Q: The target is a protein adenylyltransferase, or possibly one domain of it: MKTLSEIHSILSTYKEELRKRYKVKDIGIFGSYVRGEEEEKSDLDILVDFEKDAEIGLLEFVNMENYLSDLLGIKVDLVEKPVLKPRIGRNILKEVIYL

The starting binder is a nanobody: QVKLQESGGGLVQPGESLTLSCAVSVRDSEIILMGWYRQAPGKQREMVASIYGNGRTRYLDSVKGRFTVSRDNTKNTVKLQMNSLKPEDTAIYYCNALAKEDNRLYEYWGQGTQVTVSS

A model of the two together, with the target as the first chain:
């Protein structure tokens, strides 16, 4: 099971590729891995925000999620920042750790 | 900003104990996770023990039951109690911290302290 430090290191290594390939503006980790509550089967919650000129469709979003899951060896639950609901999103934005 | 300084290493006989201490200097940061890594000659650095802000601890399988990590927030120290030491525990031990600064994660390392368990 990968630690928060290992996940952060891997994602940081690939940050520029994510920006070039998927037009990622900001990317961060939230949820159980940040709170120290993760279990062996826990999904990794990743918050993403794309550049304003990005034309990211559903297929590309799913492909990015699968790419990150393969890269990390952990099932990734990718969440787009603008679609966060105000109440739930406030807690996520407080705890998120951006790369 | 976080600065880390290890102490307490030394030379011991198999079966003896050591306590490593890490002095932590924190400015404008929230420490999320602290821990101890070790690196033996010719080997990769490996996580030994870690402790979260909520008190959860994690250990390398080979040290479970022998090593205990603890945190003293009033003295800004993190300790590693190492009991029943074995020659294979010989390594440079590093204190490590993951700190949150403006919702970004930064990793900090100490300079290391040598632990040698004679064969």
């Amino acid at each position: 099971m990968k630690t928060l430090s290992e996940i952060h290191s891997i994602l940081s290594t690939y940050k520029e590729e994510l920006r070039k390939r998927y037009k990622v503006k900001d990317i961060g980790i939230f949820g159980s891995y940040v709170r120290g509550e993760e279990e062996e089967k826990s999904d990794l919650d990743i918050l993403v925000d794309f550049e304003k000129d990005a034309e990211i469709g559903l297929l590309e979003f799913v492909n990015m999620e699968n790419y990150l899951s393969d890269l990390l060896g952990i099932k990734v639950d990718l969440v787009e920042k603008p679609v966060l609901k105000p109440r739930i999103g406030r807690n996520i934005l407080k705890e998120v750790i951006y790369l | 900003q976080v600065k880390l300084q290890e102490s307490g290493g030394g030379l011991v006989q198999p079966g003896e104990s050591l306590t490593l201490s890490c002095a932590v200097s924190v400015r404008d940061s929230e420490i999320i996770l602290m821990g101890w890594y070790r690196q033996a000659p010719g080997k990769q650095r490996e996580m030994v023990a870690s402790i979260y802000g909520n008190g959860r601890t994690r250990y390398l399988d080979s040290v479970k039951g022998r090593f205990t990590v603890s945190r003293d927030n009033t003295k800004n120290t993190v300790k590693l109690q190492m009991n029943s030491l074995k020659p294979e525990d010989t390594a440079i031990y590093y204190c490590n911290a993951l700190a949150k600064e403006d919702n970004r994660l930064y990793e900090y390392w100490g300079q290391g302290t040598q632990v040698t368990v004679s064969s």

How does it sit?

A: With both chains numbered sequentially, the binder's CDR2 meets the target around G36 and E38. Its CDR3 lies against the target's first helix, at L4, S5 and H8, and along the C-terminal stretch from L93 to L99. All structures and binding changes here are computed, with no measurement to confirm them.

Q: What about R104->L? This CDR3 arginine touches target Y98, hydrogen-bonds to the L99 backbone and sits near the like-charged K15.

A: The prediction is essentially unchanged, so the parent, meaning the best design so far, stays. Leucine keeps only the target Y98 contact. Relief from repulsion may offset the lost bond.

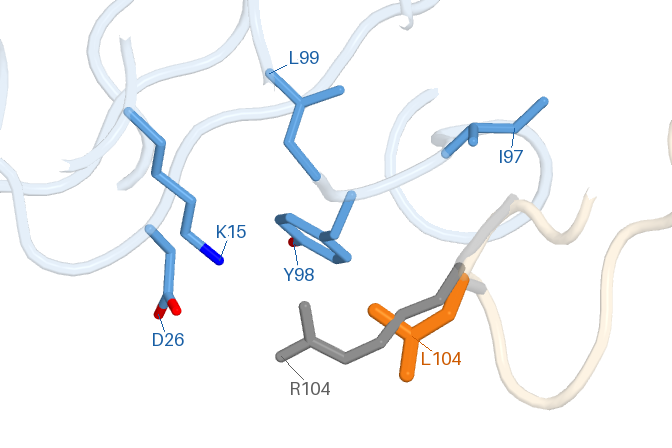
R104->L near target K15, Y98 and L99, with the old side chain gray, the new one orange and target residues blue. These views use one predicted model apiece and draw its polar contacts as dashes; only those that persist from model to model count as bonds in the text.

Q: And N103->Y? This CDR3 asparagine hydrogen-bonds to the target backbone at L93, K94, V96 and Y98, and rests against Y98.

A: The predicted effect is negative, and no reliable placement emerges. A bulky ring probably cannot replace a small amide bonding to exposed backbone.

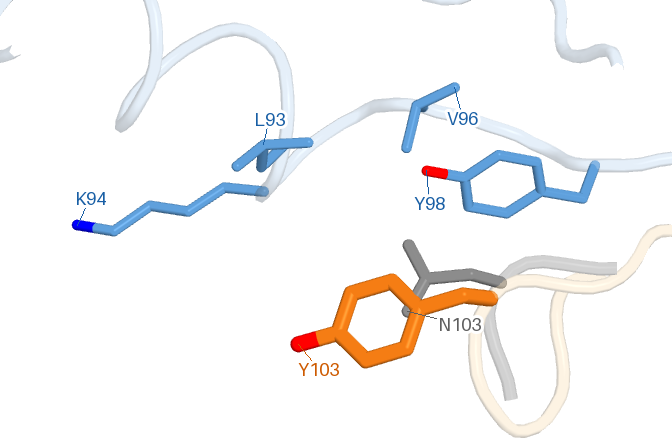
N103->Y beside target L93, K94, V96 and Y98.

Q: How does R56->N + R58->Y fare? Both CDR2 arginines form salt bridges with target E38, and R56 also bonds to the G36 and E38 backbone.

A: It comes out level in the prediction and is not kept. N56 retains the bond to target G36, while Y58 touches M1 and E38 and hydrogen-bonds to E38's side chain and backbone. These neutral contacts seem to compensate for the salt bridges.

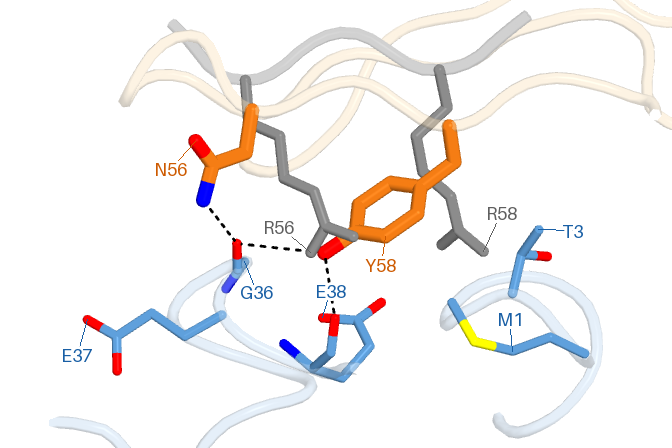
R56->N + R58->Y near target M1, G36 and E38.

Q: What does L105->F do? This CDR3 leucine lies against target H8 and I97.

A: The calculation strongly favors it, and it becomes the parent. Phenylalanine also reaches target L4, I29 and L99, and its backbone bonds to Y98's. Binder I32 gains contact with target I97, and binder L33 with L4 and S5. The larger ring likely fills a hydrophobic pocket that leucine only partly occupies.

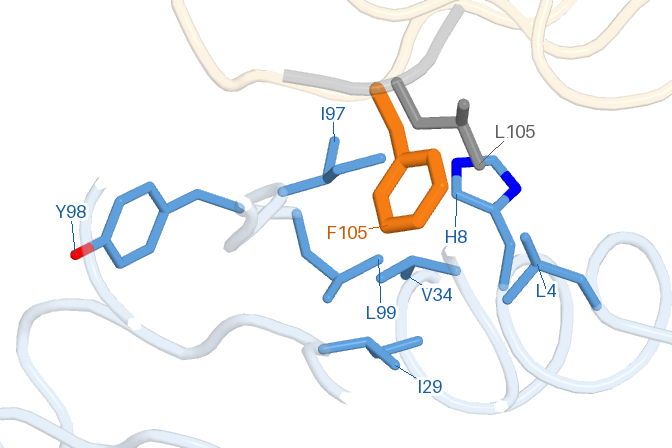
L105->F among target L4, H8, I29, I97 and L99.

Q: Take R56->Y + F105->L. Binder R56 bonds to target G36 and E38, and F105 occupies that pocket.

A: This falls far behind in the prediction, with no trustworthy binding arrangement. Giving up the ring presumably costs much, but tyrosine may add harm, since the starting design docks with L105.

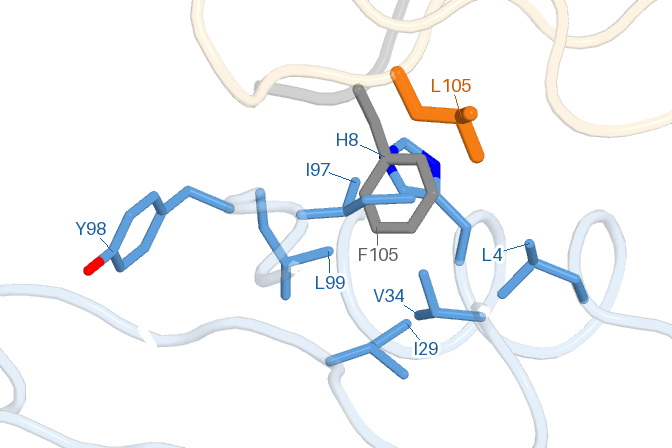
F105->L among target L4, H8, I29, I97 and L99.

Q: And K100->A? In the parent, this CDR3 lysine bonds to the target's K94 backbone and touches I97.

A: The predicted effect is positive, making this the new parent. Alanine keeps the target I97 contact, and binder R58 gains a bond to the target's K2 backbone. Perhaps a long, flexible cation near target K94 costs more than its hydrogen bond returns.

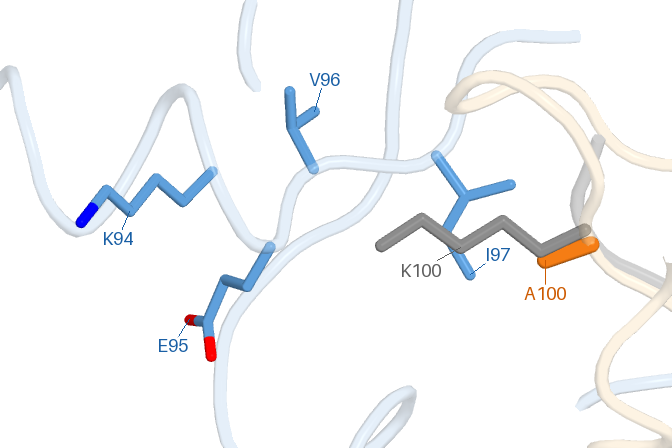
K100->A beside target K94 and I97.

Q: What about F105->Y? The binder's phenylalanine is surrounded by target L4, H8, I29, I97 and L99.

A: It is strongly disfavored by the calculation. Tyrosine keeps those neighbors and the backbone bond, and also touches target Y98, so lost contacts don't explain it. Its hydroxyl is probably buried without a partner.

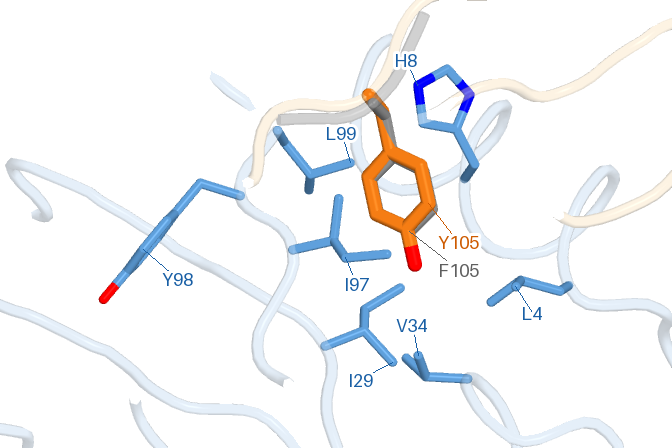
F105->Y among target L4, H8, I29, I97 and L99.

Q: How about Y52->K? This CDR2 tyrosine touches target L4, G36 and E38, and hydrogen-bonds to E38 and the Y33 backbone.

A: The predicted effect is strongly negative, and the binder's position becomes uncertain. Lysine could pair with target E38 in principle, but probably cannot replace the ring's broad, rigid surface.

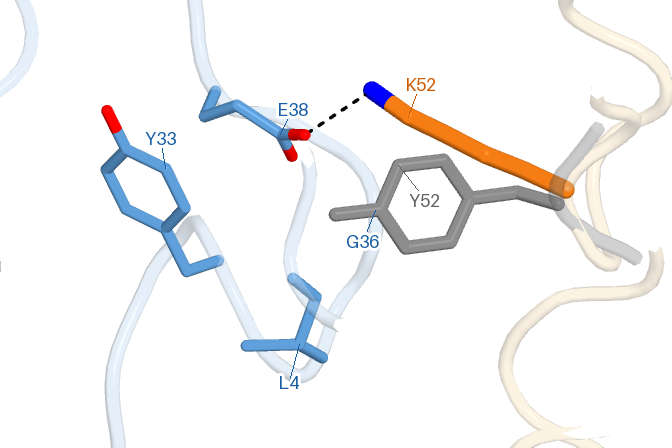
Y52->K near target L4, Y33, G36 and E38.

Q: And Y52->N, replacing that same tyrosine?

A: Asparagine comes out behind in the prediction. It bonds only to the target's G36 backbone. Binder R56 loses its salt bridge to target E38, R58 its packing there, and M47 its contact with target T3. The tyrosine appears to support the surrounding interface too.

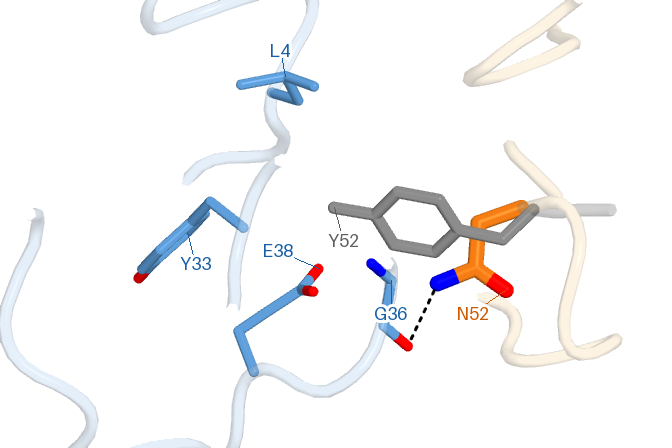
Y52->N near target L4, Y33, G36 and E38.

Q: What of N54->D? In the parent, this CDR2 asparagine bonds to the target's G36 backbone.

A: The calculation finds little difference, and the parent stays. Aspartate makes no lasting target contact, while binder I32, L33, Y37 and M47 variously gain and lose partners. The asparagine's bond seems dispensable.

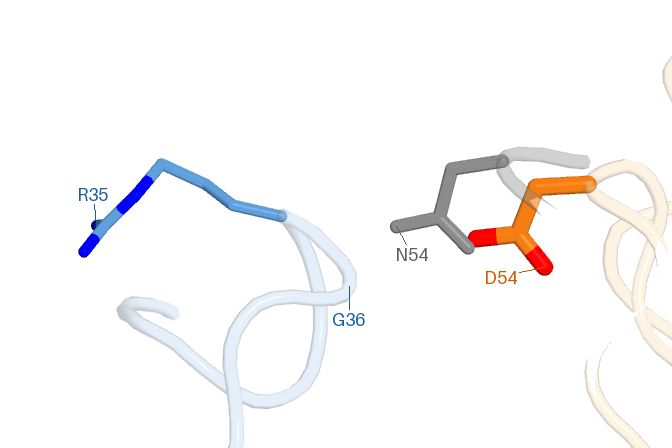
N54->D beside target R35 and G36.

Q: Consider N54->H + A100->Y. Binder N54 bonds to target G36, and A100 touches target I97.

A: The pair lands far behind in the prediction. Histidine bonds to the target's R35 backbone and touches G36, and tyrosine still meets I97, but binder Y52 and R58 stop packing against target E38. Added bulk may shift the binder, though neither substitution can be singled out.

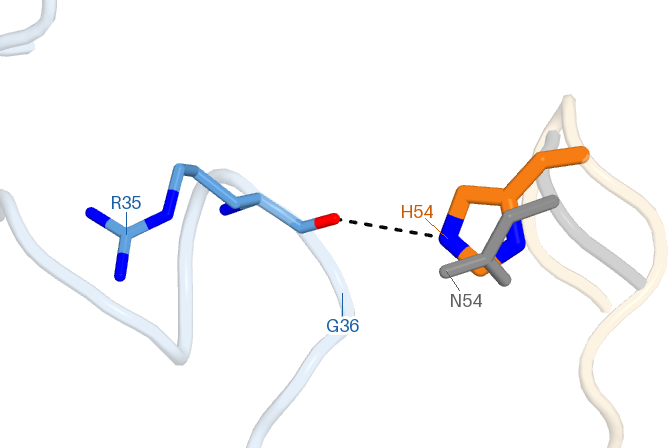
N54->H beside target R35 and G36.

Q: And G53->S + E107->H? The CDR2 glycine has no persistent target contact, and the CDR3 glutamate touches target H8.

A: This candidate comes out ahead in the prediction and becomes the parent. Serine also stays clear of the target. Histidine lies against target S5 and H8 and hydrogen-bonds to H8, while binder framework Y37 gains contact with target E6. A better fit along the helix is plausible, but serine could contribute by shaping its loop.

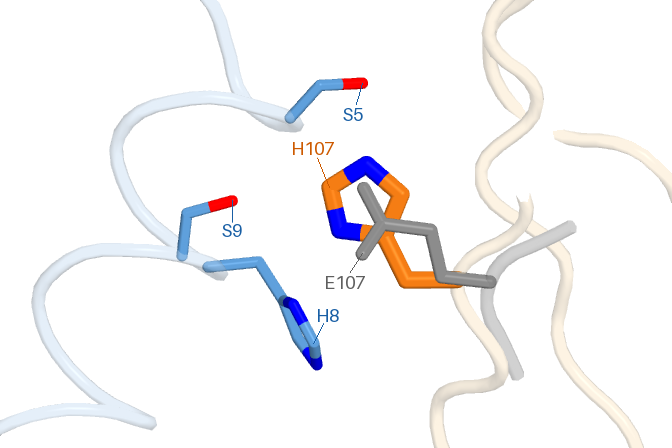
E107->H beside target S5, H8 and S9.

Q: What does L98->M do? This CDR3 leucine sits against target L4 and H8.

A: The calculation disfavors it. Methionine touches target S5 and H8 but loses L4, suggesting that branched leucine fits this hydrophobic spot more snugly.

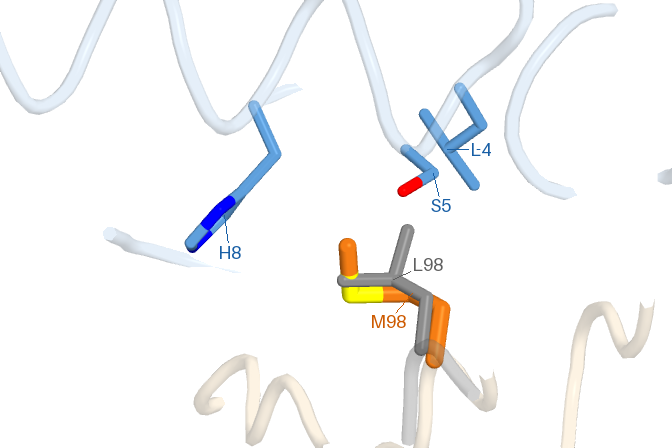
L98->M beside target L4, S5 and H8.

Q: And N103->L? The binder's asparagine now bonds to the target backbone at K94, V96 and Y98.

A: The predicted effect is strongly negative, with no dependable docking. Leucine is similar in size but its side chain cannot hydrogen-bond. Together with the tyrosine result, this points to the amide as what matters.

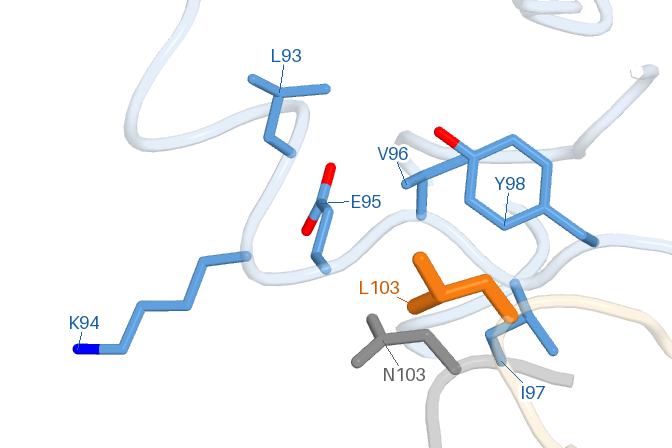
N103->L, laid onto the parent's pose, near target K94, V96 and Y98.

Q: What about L98->K + N103->L? Binder L98 touches target L4 and H8, and N103 makes those backbone bonds.

A: It is heavily disfavored by the calculation, again without a credible placement. N103->L does that alone, so the lysine's own effect is unknown.

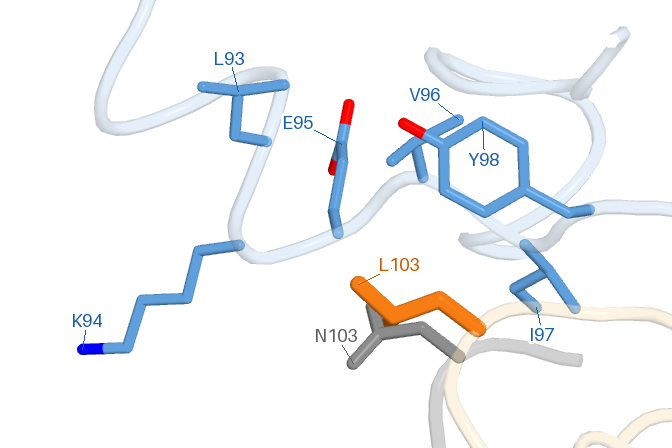
N103->L, overlaid on the parent's pose, near target K94, V96 and Y98.

Q: And R58->L + H107->G? Binder R58 touches target M1, bonds to the K2 backbone and forms a salt bridge with E38. Binder H107 meets target S5 and H8.

A: The prediction puts it behind the parent. Leucine keeps only target M1, and glycine just grazes H8. Binder R56 gains packing against target E38, while I32 loses target I97. Both sites give up polar bonds, so either or both could be responsible.

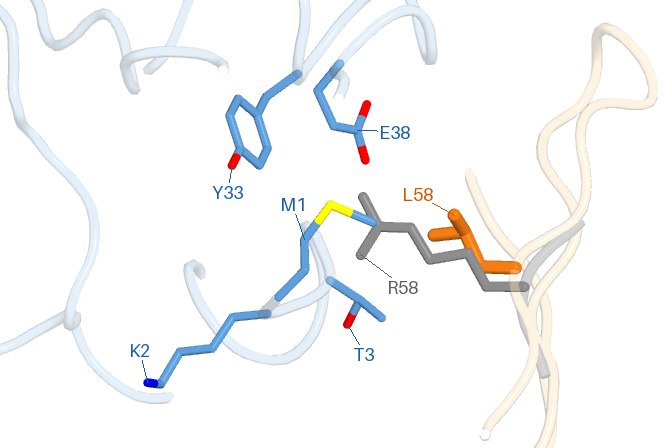
R58->L near target M1, K2 and E38.

Q: Which design is best overall?

A: The one carrying G53->S + K100->A + L105->F + E107->H, which comes out far ahead of the start in the prediction and has a confidently modelled interface: QVKLQESGGGLVQPGESLTLSCAVSVRDSEIILMGWYRQAPGKQREMVASIYSNGRTRYLDSVKGRFTVSRDNTKNTVKLQMNSLKPEDTAIYYCNALAAEDNRFYHYWGQGTQVTVSS

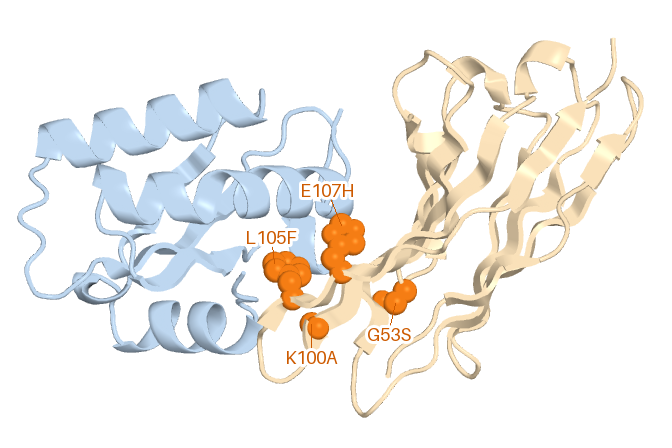
The whole final complex, target pale blue and binder pale orange, with side chains that differ from the start as orange spheres.

Q: What does this target want from a binder?

A: In CDR3, the predictions favor phenylalanine at 105, in the pocket around target I29, I97 and L99, over smaller leucine or hydroxyl-bearing tyrosine. They favor asparagine at 103 for bonding to the target's C-terminal backbone, leucine at 98 against target L4 and H8, and small alanine over lysine at 100. Histidine at 107 appears to suit the first helix, though its gain comes paired with S53.

In CDR2, they favor tyrosine at 52 and hydrogen-bonding partners for the target's G36 and E38 at 56 and 58, whether arginines or the neutral asparagine and tyrosine pair. Binder position 54 tolerates aspartate, and 104 leucine. The predictions argue against losing the ring at 52, replacing the amide at 103 with a hydrophobic or aromatic group, and burying a polar group at 105.